The target is a bacterial protein containing a polymerase nucleotidyl transferase domain: MKKTPNISLKEIEKYSREIAEKFHPEQIILFGSHAYGEATPDSDVDLLVVMEFVGRPVDKSYEIRRSTKSPFPLDLLVRRPSDLQRRIELGDFFLKEIMERGKVLL

The starting binder is a nanobody: QVQLVESGGGLVQVGGSLRLSCVVSGSTFSDYYVGWYRQAPGKRREMVADIFPDGDTEYAGSVKGRFTISRDNAKKTSYLQMNNVKPEDTGVYYCRLSPERGYWGQGTQVTVSS

Residues are numbered sequentially along each chain, without an antibody numbering scheme. All structures and outcomes here are computed predictions, and none comes from an experiment.

The site spans a target helix bearing Val58, Tyr62, Arg65 and Arg66, a strand from Leu74 to Arg79, and nearby loops. The binder's CDR1 and CDR2 face the helix, CDR3 reaches both helix and strand, and the framework meets the target's N-terminal region, Asp42, Asp44 and Pro73. Each mutant is made from, and compared with, the best design so far, called the working design.

## Mutant 1: position 101

What does changing the binder's Arg101 to Gly do? The mutant underperforms badly in silico, with no reliable bound pose. This CDR3 arginine only grazes the target's Asp75 and Phe94, so lost contacts explain little. Glycine may leave the loop too flexible.

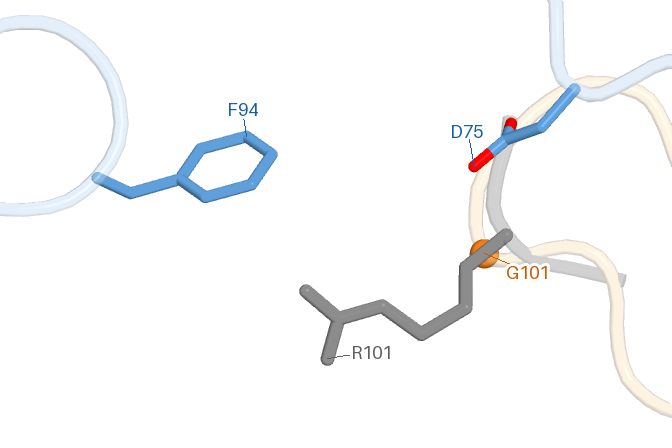
Arg101 to Gly near the target's Asp75 and Phe94, with the old side chain gray, the new one orange and target residues blue. Only one of the repeated predictions is pictured each time, with dashes for its possible hydrogen bonds; only those that persist from model to model count as bonds in the text.

## Mutant 2: position 98

How does Ser98 to Thr, also in CDR3, fare? It is superior by the score and joins the working design. Serine hydrogen bonds to the target's Arg65, whereas threonine bonds through its backbone to Tyr62. The binder's Asp56 gains a salt bridge to Arg66, Glu100 settles against Val58 and Arg101 against Asp75, while Pro99 stops packing against Val58 and Tyr62. Threonine's branched side chain may reshape the loop.

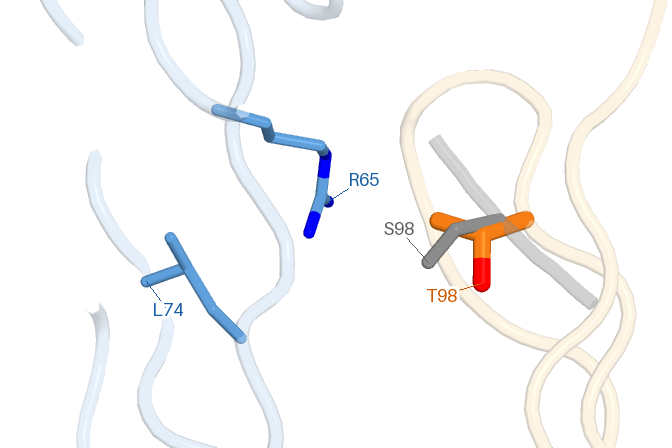
Ser98 to Thr, with the target's Arg65 and Leu74.

## Mutant 3: position 53

What follows from Pro53 to Phe in CDR2? The substitution is predicted to be strongly deleterious. Proline rests against the target's Tyr62, and the mutant has no dependable pose. Proline's compact, rigid ring may hold a turn that phenylalanine cannot.

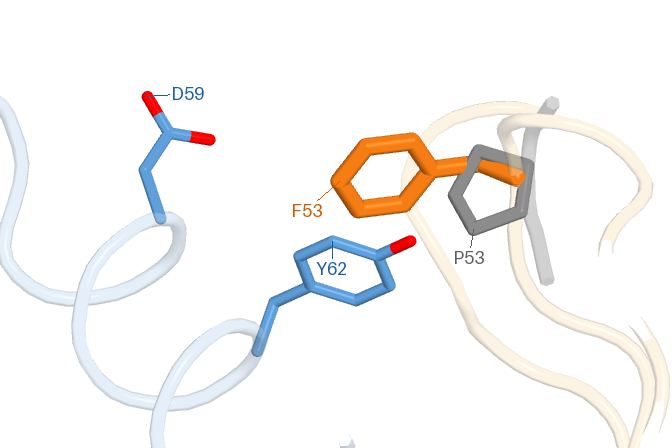
Pro53 to Phe, with the target's Asp59 and Tyr62.

## Mutant 4: position 54

What about Asp54 to Asn, next along CDR2? This mutant is far inferior by the score and cannot be placed with confidence. Aspartate forms a salt bridge with the target's Arg66. Asparagine keeps the shape and drops the charge, though one mutant cannot establish that charge is the cause.

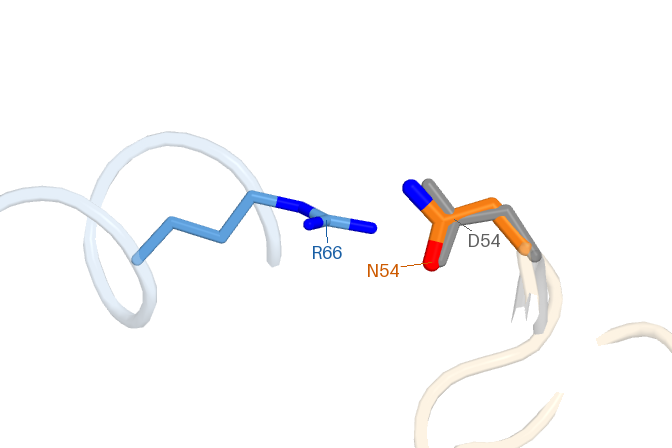
Asp54 to Asn, laid onto the earlier design's pose, with the target's Arg66.

## Mutant 5: position 102

How does CDR3 respond to Gly102 to Asn? The result is a large drop in silico, with no trustworthy pose. Glycine's backbone hydrogen bonds to the target's Asp75, an approach that may need its small size or backbone freedom.

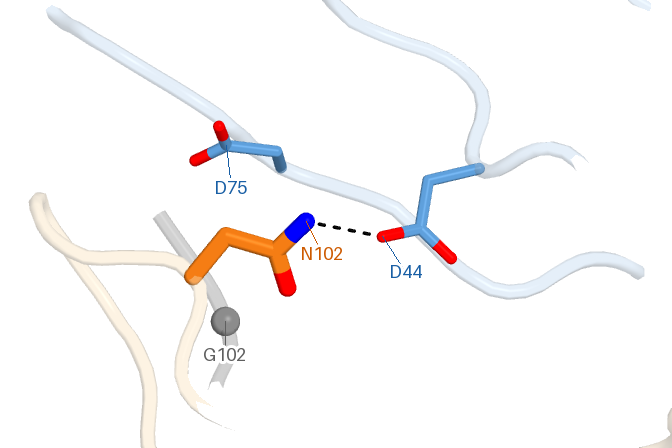
Gly102 to Asn, with the target's Asp44 and Asp75.

## Mutant 6: position 53

What is the effect of Pro53 to Ile? It is predicted to be highly deleterious, leaving the pose unresolved. Neither an aromatic nor an aliphatic side chain replaces proline against the target's Tyr62, suggesting that hydrophobicity alone is insufficient.

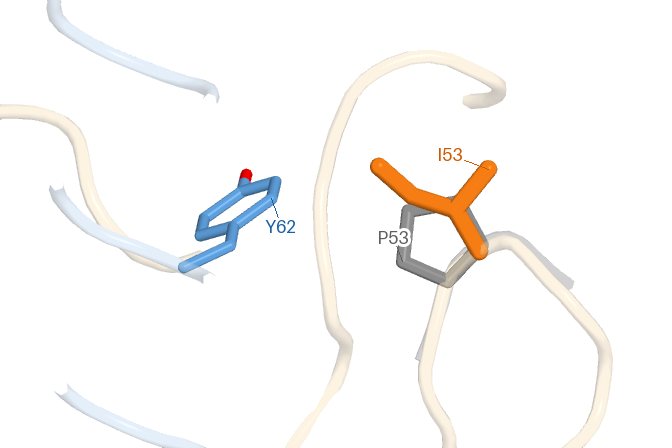
Pro53 to Ile, laid onto the earlier design's pose, with the target's Tyr62.

## Mutant 7: position 52

How does Phe52 to Asn in CDR2 compare? It underperforms by a wide margin in silico, and no convincing complex emerges. Phenylalanine lies against the target's Arg66. Aromatic rings pair well with arginine, and a small amide probably cannot supply that surface.

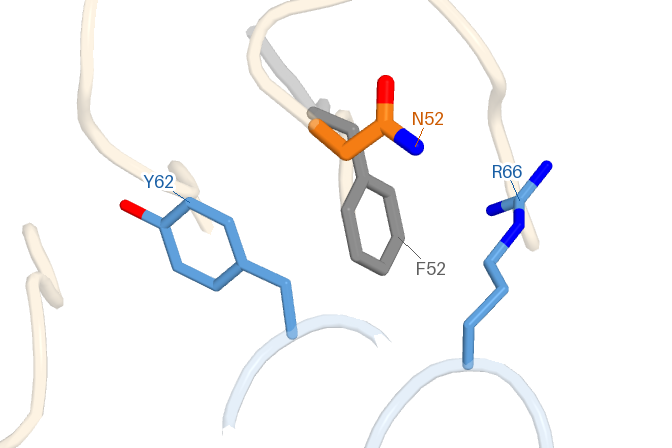
Phe52 to Asn, with the target's Tyr62 and Arg66.

## Mutant 8: position 32

What happens with Tyr32 to Ser in CDR1? The substitution is predicted to be neutral and is not kept. Both residues only brush the target's Tyr62, so the ring seems to add little.

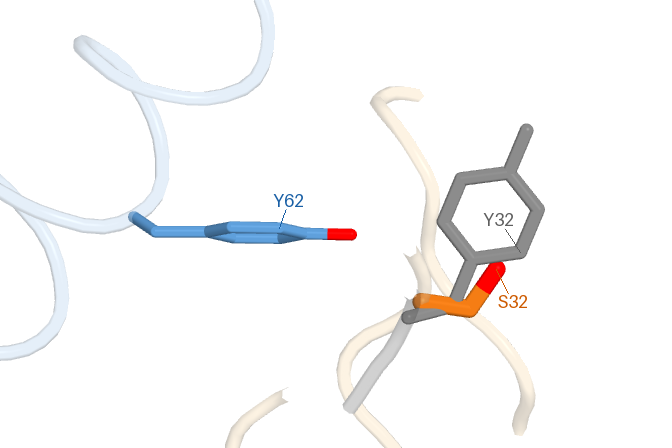
Tyr32 to Ser, with the target's Tyr62.

## Mutant 9: positions 101 and 102

How do Arg101 to Lys and Gly102 to Val fare together? The pair is far inferior by the score, with no reliable pose. In the working design, Arg101 lies against the target's Asp75, Leu77 and Phe94 and pairs its charge with Asp75, which Gly102's backbone also binds. Lysine preserves the charge, and mutant 5 casts suspicion on valine, but neither is tested alone.

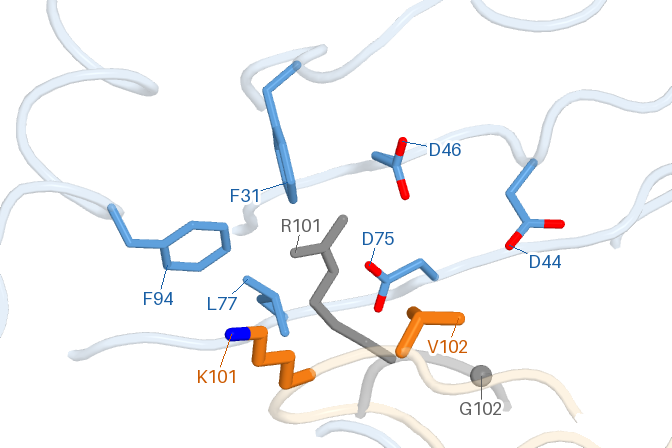
Arg101 to Lys and Gly102 to Val, with the target's Phe31, Asp44, Asp46, Asp75, Leu77 and Phe94.

## Mutant 10: position 99

What does Pro99 to Arg do in CDR3? It greatly outperforms the working design in silico and is carried forward. Proline's backbone hydrogen bond to the target's Tyr62 gives way to arginine packing against Val58, a contact the binder's Glu100 loses. The new charge sits near the target's Arg56, which should repel it, so the contacts do not explain so large a gain. Removing proline may let the loop relax.

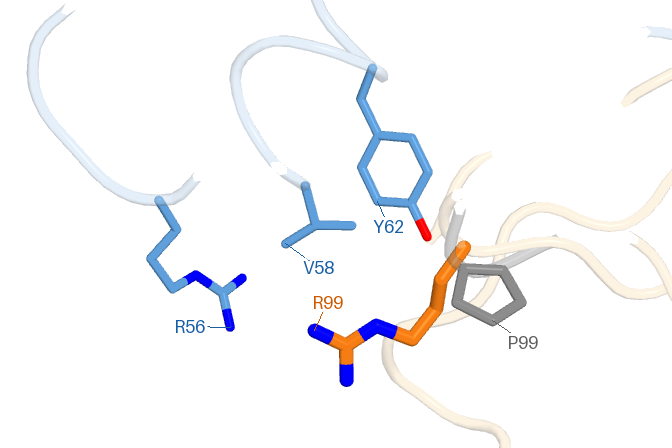
Pro99 to Arg, with the target's Arg56, Val58 and Tyr62.

## Mutant 11: positions 33 and 101

What comes of Tyr33 to Leu in CDR1 with Arg101 to Ile? The combination is predicted to be beneficial, and both enter the working design. Leucine keeps tyrosine's backbone hydrogen bond to the target's Tyr62 and its packing against Tyr62 and Arg65. Isoleucine still lies against Asp75 and Leu77 but leaves Phe94, and the binder's Asp31 gains a salt bridge to the target's Arg56. Nonpolar side chains appear adequate at both positions, though neither substitution can claim the gain.

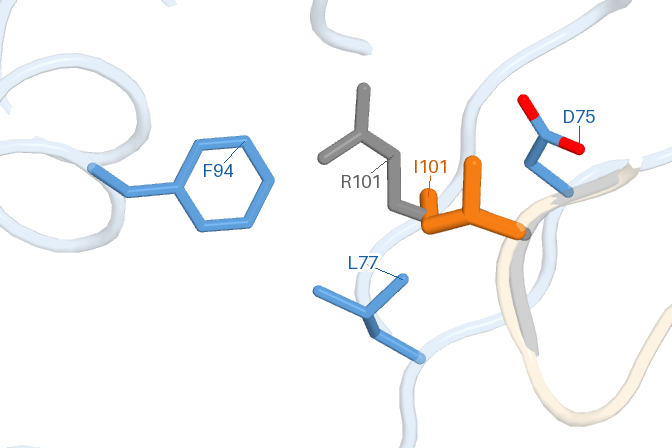
Arg101 to Ile, with the target's Asp75, Leu77 and Phe94.

## Mutant 12: positions 33 and 54

How does Leu33 to Tyr fare alongside Asp54 to Ala? By the score, it is far inferior. Tyrosine keeps the packing against the target's Arg65 but loses leucine's hold on Tyr62. Alanine gives up the Arg66 salt bridge and only skims Tyr62. The binder's Asp31 also lets go of Arg56 and Tyr62, and Phe52 of Arg65, although Glu100 regains Val58. The grip on the helix seems to loosen, through either substitution or both.

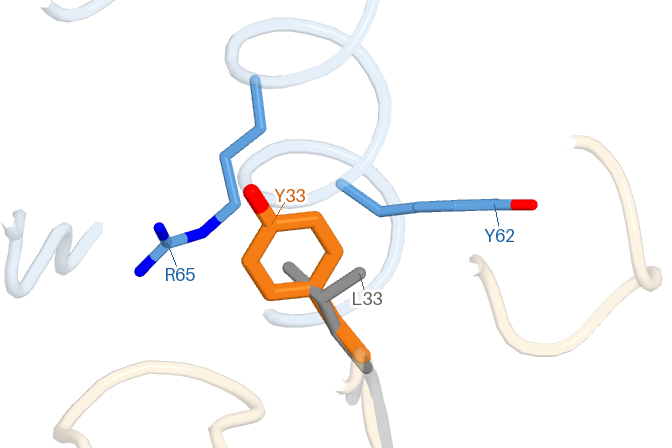
Leu33 to Tyr, with the target's Tyr62 and Arg65.

## Mutant 13: position 54

What does Asp54 to Glu change? The mutant is about level by the score, so aspartate stays. The longer glutamate keeps the salt bridge to the target's Arg66, whose flexible side chain can probably accommodate either reach.

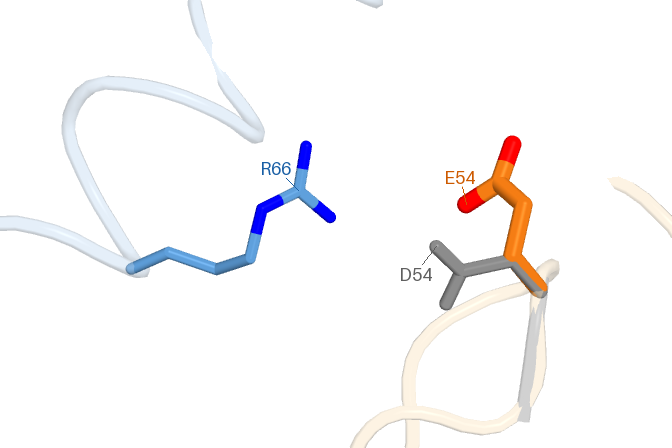
Asp54 to Glu, with the target's Arg66.

## Mutant 14: position 54

And Asp54 to Trp? It is predicted to be neutral and is not adopted. Tryptophan trades the salt bridge with the target's Arg66 for packing against Tyr62. The binder's Glu100 gains a hydrogen bond to the Val78 backbone and Ile101 reaches Phe94, while Leu33 leaves Arg65. The charge is thus dispensable in this design, perhaps because the large ring compensates as asparagine could not.

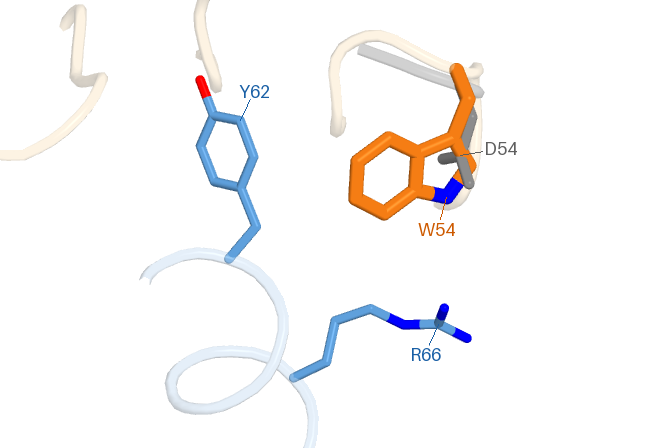
Asp54 to Trp, with the target's Tyr62 and Arg66.

## Mutant 15: position 56

How does the binder's Asp56 to Ser, in CDR2, compare? It performs about equally in silico and is not retained. The salt bridge to the target's Arg66 fades to a marginal contact, possibly at little cost because Asp54 still pairs with that arginine.

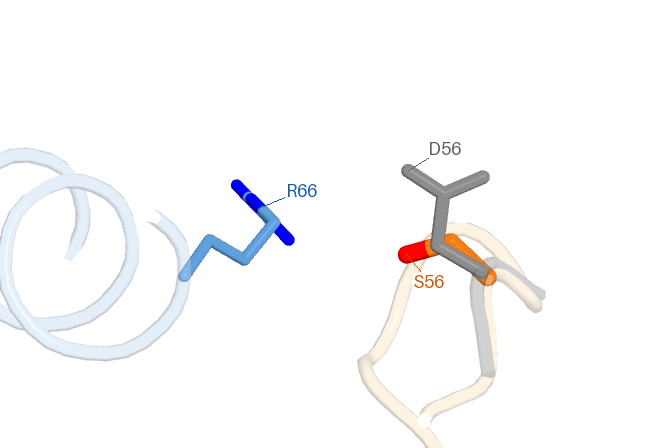
Asp56 to Ser, with the target's Arg66.

## Mutant 16: positions 56 and 100

What if Asp56 to Ser comes with Glu100 to Gly in CDR3? The pair is predicted to be neutral, leaving the working design unchanged. Serine hydrogen bonds to the target's Arg66 in place of the salt bridge. Glycine loses glutamate's packing against Leu77 and salt bridge to Arg79, but keeps the backbone hydrogen bond with Leu76. The binder's Arg99 leaves Val58, Ile101 reaches the target's Phe31, and Arg44 bonds to the backbone of Pro5 and Asn6. Position 100 may matter mainly for its backbone.

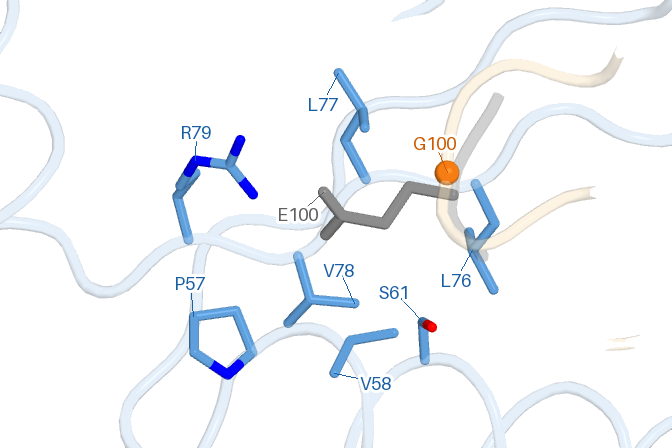
Glu100 to Gly, with the target's Pro57, Val58, Ser61, Leu76, Leu77, Val78 and Arg79.

## Mutant 17: positions 54 and 102

What do Asp54 to Tyr and Gly102 to Asn do together? The mutant underperforms heavily in silico. Tyrosine loses the bridge to the target's Arg66 and finds no stable partner. Asparagine keeps the backbone bond to Asp75 and adds hydrogen bonds to Asp44, Asp75 and the Leu74 backbone. However, the binder's Arg96 loses its bridge to Asp44, Asp31 its bridge to Arg56, and Leu33 its contact with Arg65. Asparagine may compete with Arg96, though tyrosine could share the blame.

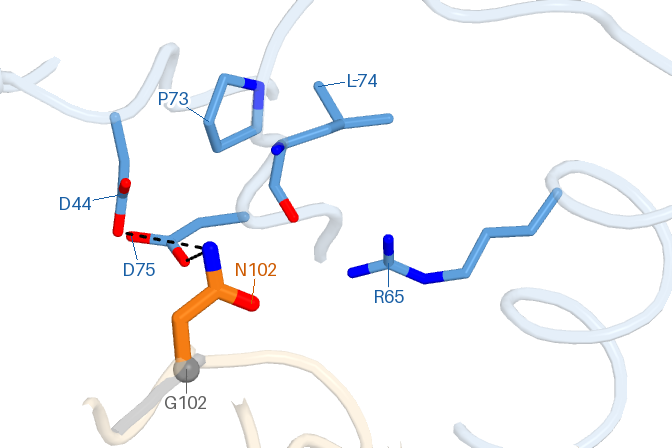
Gly102 to Asn, with the target's Asp44, Arg65, Pro73, Leu74 and Asp75.

## Mutant 18: position 102

How does Gly102 to His fare alone? It is predicted to be strongly deleterious. Where glycine offers a backbone hydrogen bond to the target's Asp75, histidine packs against and bonds to both Asp44 and Asp75, while the binder's Ile101 loses its Asp75 contact. Despite the added contacts, a side chain here probably disturbs the loop's fit.

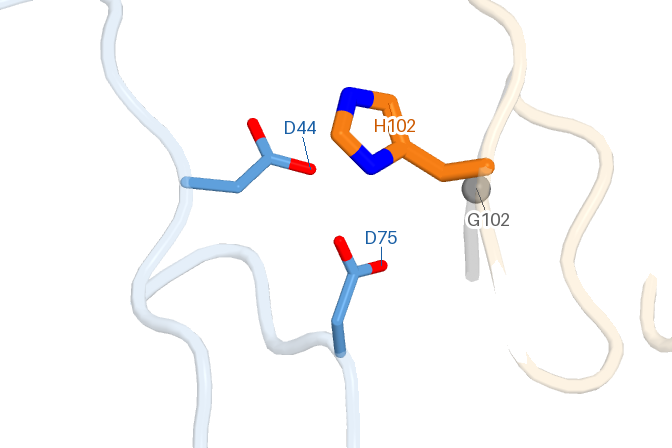
Gly102 to His, with the target's Asp44 and Asp75.

## Mutant 19: positions 96 and 102

What results from Arg96 to Trp with Gly102 to Lys, both in CDR3? This mutant is far inferior by the score. Arginine forms salt bridges with the target's Asp44 and Asp75, touches Pro73 and bonds to the Leu74 backbone, whereas tryptophan makes no lasting contact. Lysine takes over the Asp75, Pro73 and Leu74 contacts, along with the nearby like charge of Arg65, but misses Asp44. The binder's Ile101 also leaves Leu77. Relocating the charge seems a poor replacement, although the two effects cannot be separated.

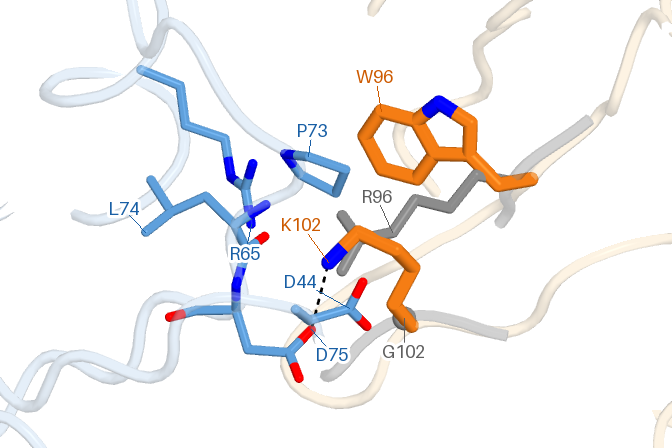
Arg96 to Trp and Gly102 to Lys, with the target's Asp44, Arg65, Pro73, Leu74 and Asp75.

## What this target wants

The best design is mutant 11, which carries Tyr33 to Leu, Ser98 to Thr, Pro99 to Arg and Arg101 to Ile. It is far superior to the start by the score, with a confidently predicted interface.

Its sequence is: QVQLVESGGGLVQVGGSLRLSCVVSGSTFSDYLVGWYRQAPGKRREMVADIFPDGDTEYAGSVKGRFTISRDNAKKTSYLQMNNVKPEDTGVYYCRLTREIGYWGQGTQVTVSS

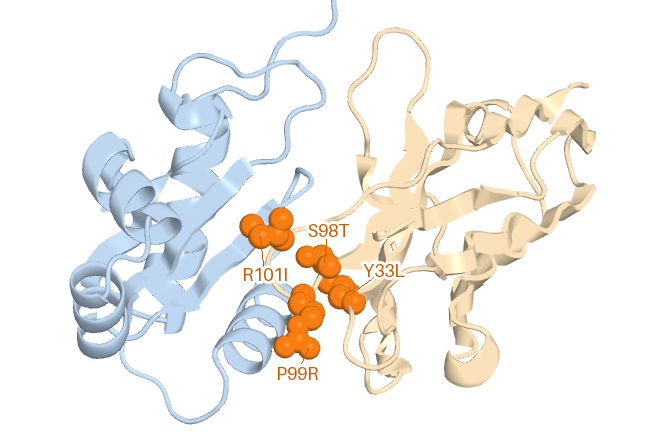
The final complex, with the target pale blue, the binder pale orange and side chains that differ from the start as orange spheres.

Against the target's helix, the predictions favor aromatic Phe52 and rigid Pro53, with Leu33 packing on Tyr62 and Arg65. Position 54 accepts an acid facing Arg66, or tryptophan against Tyr62. The side chains at 32, 56 and 100 appear less important.

In CDR3, they favor Thr98, arginine over proline at 99 beside Val58, a substantial side chain such as isoleucine at 101 against Asp75 and Leu77, and glycine at 102. Arg96 supplies positive charge to the target's Asp44 and Asp75, though it is never changed alone. The framework contacts of Tyr37, Gln39, Gly42, Arg44 and Trp104 persist but remain untested.

The predictions argue against glycine at 101, asparagine at 52 or 54, and bulky replacements for Pro53. Most consistently, they disfavor a side chain at 102, even one that adds hydrogen bonds.